# A helical minibinder against a RelE/StbE family toxin

The target is an mRNA interferase toxin of the RelE/StbE family, part of a type II toxin-antitoxin system from Lactobacillaceae. The binding site is a mostly helical surface bordered by a β-strand.

Target sequence: MKVFKTKQFDKNFQKYVRSDGDKEKFIQALLILTDGRKLPKNEYHDHQLLHQRNGVRDFHLASDLVVVYYRIIEDRIEFLDVGPHSKVFKKFRKF

Starting sequence of the 63-residue binder: NMTKEEKKIEKASRKIVRKGAKLLLKMIEASGDPEGDITELVAKVQPIIRRDLKKAIKEIKAQ

The binder presents two helices. On helix 1, V17 rests against target Q28, A21 and L24 against target I27, and L25 against target K23. At the start of helix 2, G36, I38 and T39 form backbone hydrogen bonds with the target strand carrying V3 and K5. Farther along, binder V42, Q46, I49 and R50 cover the region around target L31, T34 and D35.

All structures and effects described here are computed, and remain plausible predictions that no measurement has verified. Each variant is compared with the parent sequence, the best design found up to that point, and all substitutions are in the binder.

## Along helix 2

With V42T, predicted binding is essentially unaffected. Binder V42 lies against target V3 and T34, and threonine, which has nearly the same branched shape, keeps both contacts and also reaches target L30. The similar shape probably explains the tolerance. The parent sequence keeps valine.

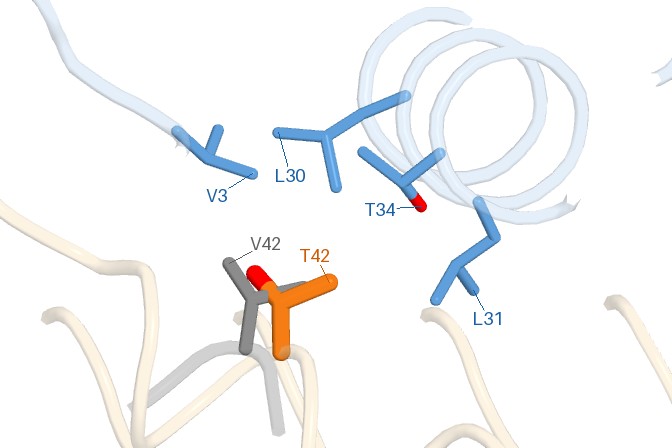
V42T is shown with the old side chain in gray, the new one in orange, and target V3, L30, L31 and T34 in blue. Only one of the repeated predictions is pictured each time, with dashes for its possible hydrogen bonds; the discussion ignores those that don't recur across predictions.

After E35D, the binder likely binds as before. Binder E35 only grazes target K5, and the shorter aspartate has no lasting contact. The charge is conserved and there seems little to lose, so the parent sequence stands.

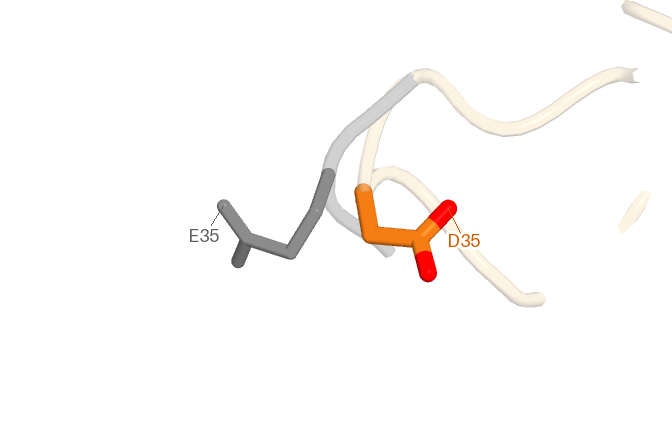
E35D is shown, with no target residue near enough to be drawn.

Following R50P, the modelled complex shows impaired binding. Binder R50 forms a salt bridge with target D35, whereas proline merely brushes target L31. The binder shifts, making new salt bridges from its R51 to target D35 and its K22 to target D20, but its V17 leaves target Q28 and its V42 leaves target V3. Proline also lacks the amide hydrogen a helix needs, so backbone distortion may add to the cost. Arginine stays.

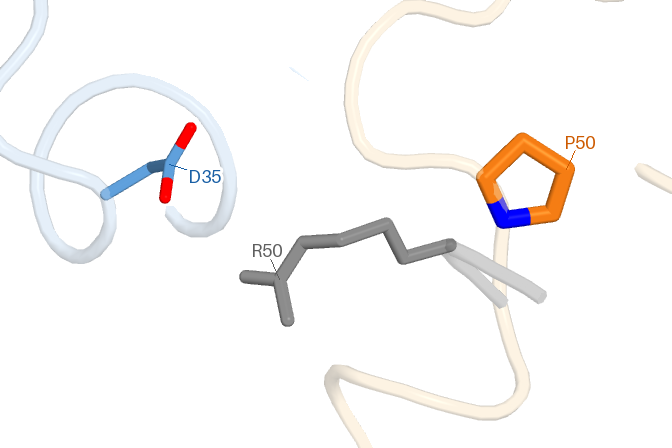
R50P is shown beside target D35.

With L53R, predicted binding improves greatly. Binder L53 has no stable contact with the target, but the longer arginine forms a salt bridge with target D35 and lies along target R37. On helix 1, binder R14 gains a salt bridge with target E43, and binder V17 meets target I32. These gains apparently outweigh the repulsion between the neighboring arginines. L53R enters the parent sequence.

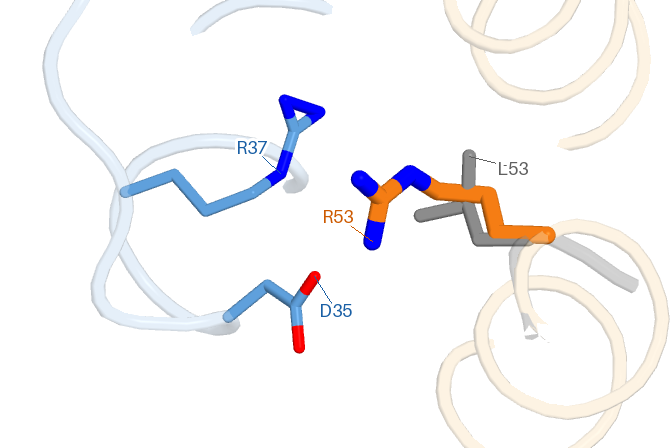
L53R is shown with target D35 and R37, the old binder superimposed on the new pose.

After D33Q+E35N+R50Y, the binder likely binds much more loosely. Its loop residue 33 stays clear of the target, and its residue 35 remains marginal. Binder Y50 lies against target D35 and hydrogen bonds to target D35, R37 and the L31 backbone, but cannot replace the salt bridge. Despite some gains elsewhere, the bridge from binder R14 to target E43 also disappears. Lost charge pairing is a plausible cause, although no single substitution can be blamed. None is retained.

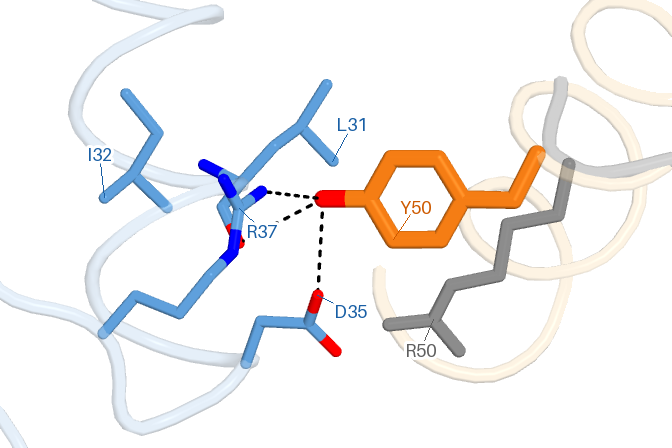
R50Y is shown with target L31, I32, D35 and R37, the old binder superimposed on the new pose.

## The middle of the two helices

Following A21T, the modelled complex shows severely impaired binding. Binder A21 fits against target I27 and Q28, while threonine meets target K23 and I27 in a shifted pose. Binder R18 gains a salt bridge with target E24, but binder V17 loses target Q28 and I32, and binder R14 loses target E43. A hydroxyl group may be poorly accommodated beside the nonpolar target I27. Alanine stays.

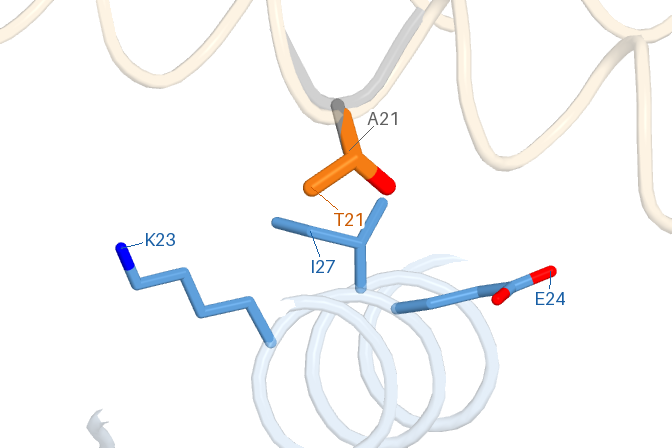
A21T is shown with target K23, E24 and I27, the old binder superimposed on the new pose.

With Q46D, predicted binding suffers greatly. Binder Q46, on helix 2, hydrogen bonds to target T34 and the backbone of target L31, and packs against target L31 and D35. Aspartate scarcely reaches this surface. It is shorter, lacks the amide hydrogen bond donor and brings negative charge near target D35, all of which probably contribute. Glutamine stays.

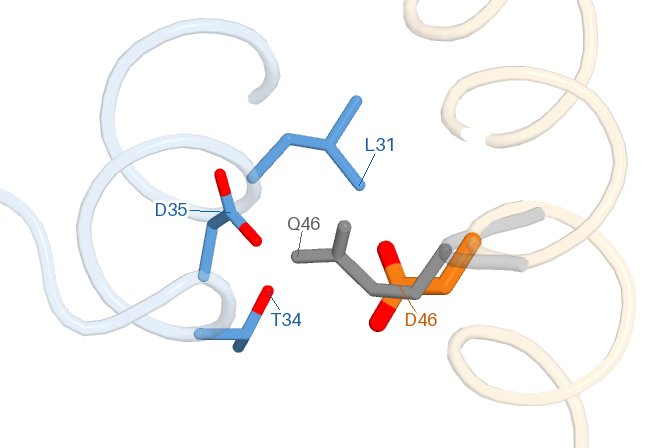
Q46D is shown with target L31, T34 and D35.

After A21I, the binder likely binds about as well as before. Isoleucine keeps the contacts of alanine with target I27 and Q28 and adds target E24. Binder R14 and V17 lose the same partners as with A21T, while the gains include a salt bridge from binder E29 to target K23. Since isoleucine is larger than threonine and also β-branched, the threonine penalty seems more likely to reflect polarity than size. The parent sequence is unchanged.

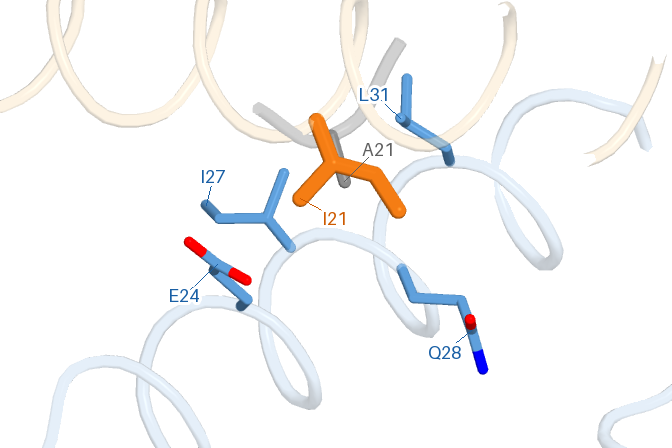
A21I is shown with target E24, I27, Q28 and L31.

## The rim and the helical faces

Following E10D, the modelled complex shows unchanged binding. Binder E10, early in helix 1, has only a glancing contact with target P40, and aspartate has no persistent contact. The position appears to contribute little, and glutamate stays.

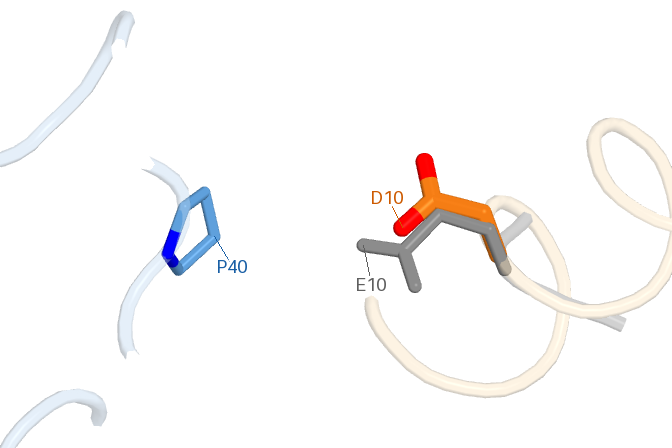
E10D is shown near target P40.

With I28V+D37Y+Q46I, predicted binding suffers. Binder V28 loses a faint contact with target I27, and binder Y37 gives up the packing of aspartate against target F4. Binder I46 still touches target L31 and D35 but cannot make the hydrogen bonds of glutamine. Nonpolar contacts grow around target L30 and L31, while backbone bonds to target V3 and K5 are lost. The added packing apparently fails to compensate, though the individual effects cannot be separated. The variant is set aside.

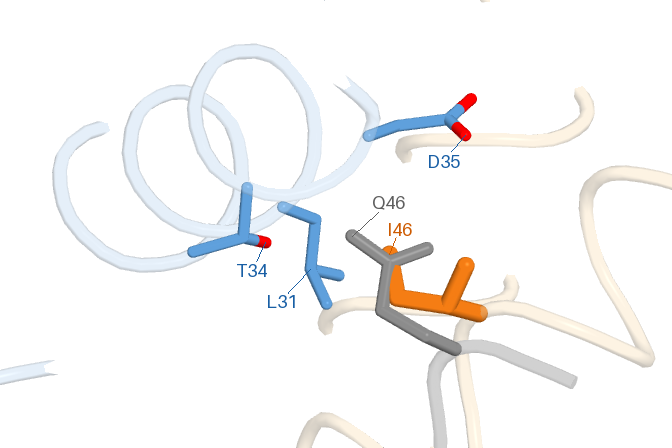
Q46I is shown with target L31, T34 and D35.

After A21R+L25V+I38L, the binder likely binds far more loosely. In the parent sequence, A21 contacts target I27 and Q28, L25 contacts target K23, and I38 contacts target V3. The variant cannot be placed reliably on the target, so there are no new contacts to explain the result. A long, charged side chain at binder position 21 may be disruptive, but the other substitutions could also be responsible. None is kept.

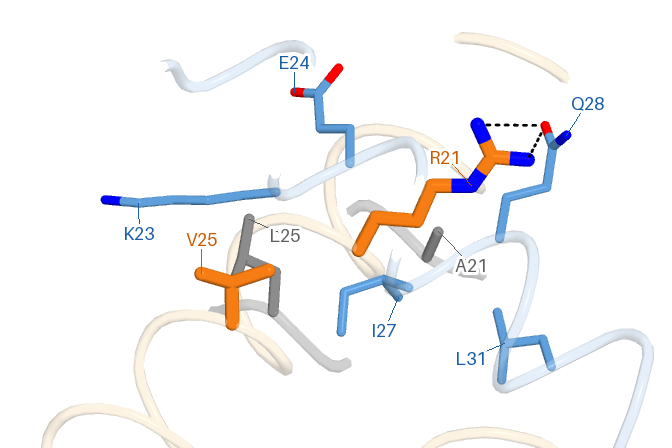
A21R and L25V are shown with target K23, E24, I27, Q28 and L31.

Following K22R, the modelled complex shows much the same binding. Binder K22 already lies against target E24, and arginine adds a salt bridge to that contact. An ion pair must repay the cost of displacing water from its charges, which may be why this one brings no clear benefit. Lysine stays.

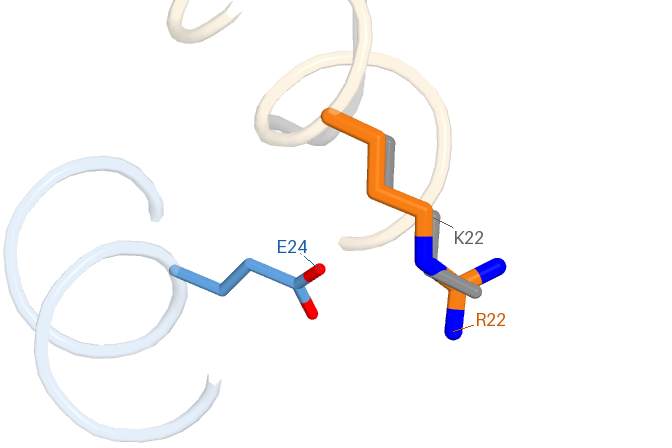
K22R is shown beside target E24.

## The two ends of the interface

With T39F, predicted binding improves. Binder T39 touches target K2 and hydrogen bonds to the backbone of target V3. Phenylalanine instead settles among target V3, K5, F9, F26, L30 and F79, a largely nonpolar pocket rich in aromatic rings. Binder G36 and I38 lose their backbone bonds to the target strand, and binder D37 leaves target F4, while new contacts include binder V17 with target L31. Burial of the ring seems to be worth more than the strand pairing. T39F joins L53R in the parent sequence.

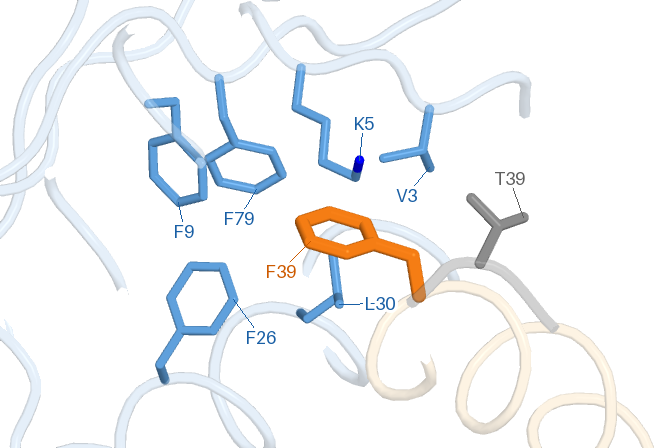
T39F is shown with target V3, K5, F9, F26, L30 and F79, the old binder superimposed on the new pose.

After G36K, the binder likely binds as before. Neither glycine nor lysine holds a contact with the target from this position near the start of helix 2. Nearby, binder D37 gains a salt bridge with target K5 and binder E35 leaves target Q14, changes that may offset one another. The parent sequence is unchanged.

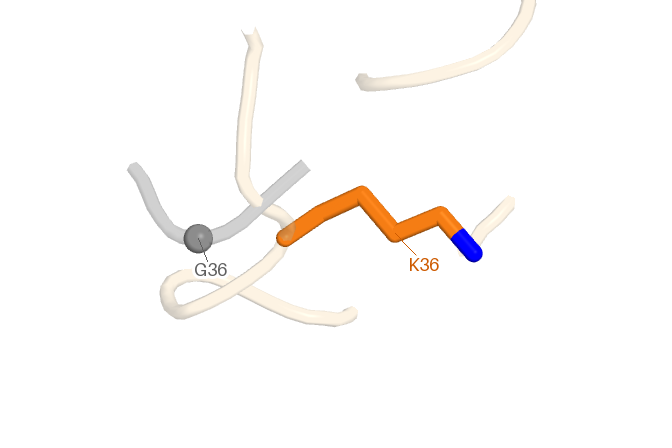
G36K is shown, with no target residue near enough to be drawn.

Following R53L, the modelled complex shows impaired binding. Restoring the original leucine removes the salt bridge with target D35 and the packing along target R37, leaving only slight contact with either. This reversal suggests that binder R53 still contributes when F39 is present, and arginine is retained.

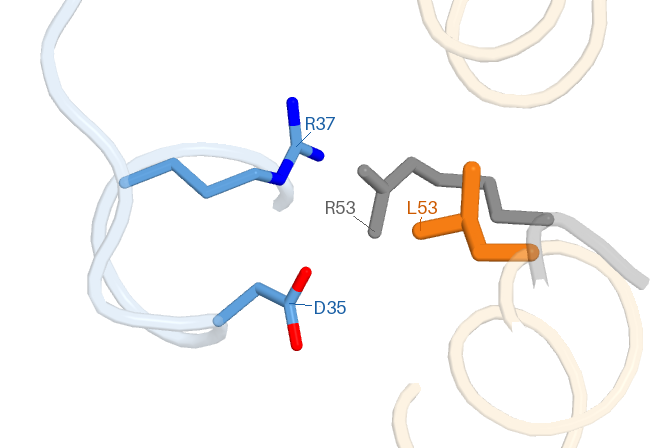
R53L is shown with target D35 and R37.

With D33N+E35S+G36K, predicted binding improves. Binder N33, like the aspartate before it, has no stable target contact, and binder K36 only skims target K5. Binder E35 lies against target F13 and Q14, whereas serine keeps the F13 contact and hydrogen bonds to target D10. Binder I38 also gains contacts with target F26 and I27, and binder R14 with target I32.

Removing negative charge near target D10 may let this end of helix 2 seat better. G36K alone has no clear effect, which suggests that at least one of the other substitutions is needed, but neither is isolated. All three enter the parent sequence.

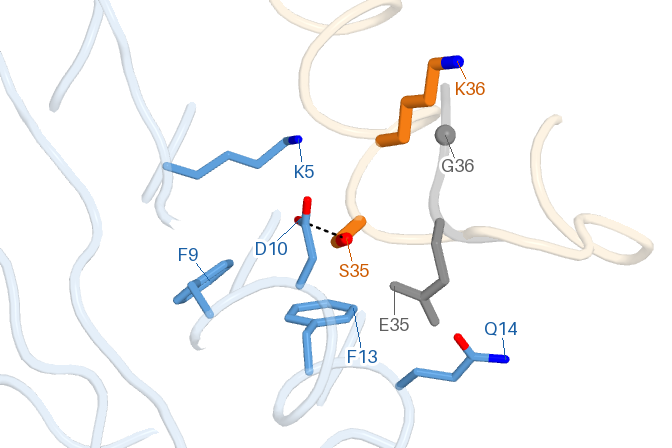
E35S and G36K are shown with target K5, F9, D10, F13 and Q14.

After E10D in this new background, the binder likely binds as before. Glutamate grazes target R37 and P40, and aspartate holds neither. Binder R14 also loses its hydrogen bond to target Q28 and its contact with target I32, apparently at little cost. The substitution is not adopted.

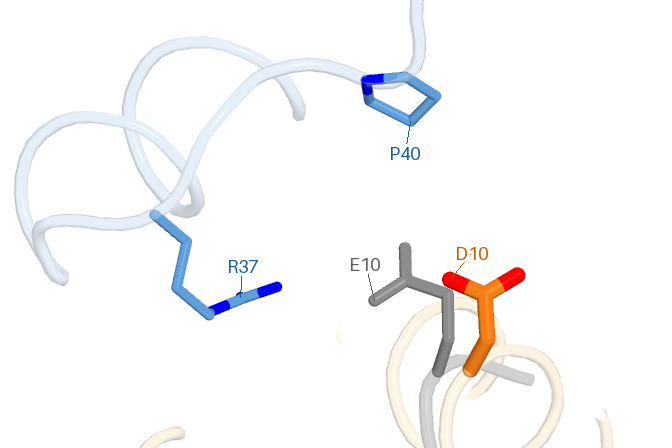
E10D is shown near target R37 and P40.

## The interface as a whole

The best design overall carries D33N+E35S+G36K+T39F+L53R. It is predicted to bind far better than the starting design, and its interface is modelled with confidence.

Final sequence: NMTKEEKKIEKASRKIVRKGAKLLLKMIEASGNPSKDIFELVAKVQPIIRRDRKKAIKEIKAQ

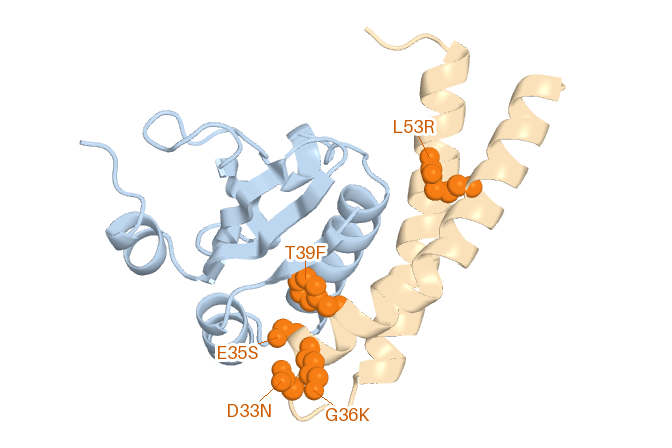
The final complex is shown with the target in pale blue, the binder in pale orange, and side chains that differ from the start as orange spheres.

The predictions favor a binder anchored at three places along helix 2. At one end, an aromatic ring at position 39 fills the pocket lined by target F9, F26, L30 and F79. In the middle, glutamine at position 46 hydrogen bonds to target T34 and the L31 backbone. At the other end, arginines at positions 50 and 53 pair with target D35. Binder N33, S35 and K36 are favored as a group, giving a less acidic surface near target D10.

On helix 1, the predictions favor a nonpolar side chain, alanine or isoleucine, at position 21, within the face that binder V17, L24 and L25 present to the target helix around I27. Conservative substitutions at binder positions 10, 22 and 42 make little computed difference. The predictions argue against threonine at position 21, aspartate at position 46, proline at position 50 and leucine at position 53, and suggest caution with any combination that gives up the hydrogen bonds of binder Q46 or a salt bridge to target D35.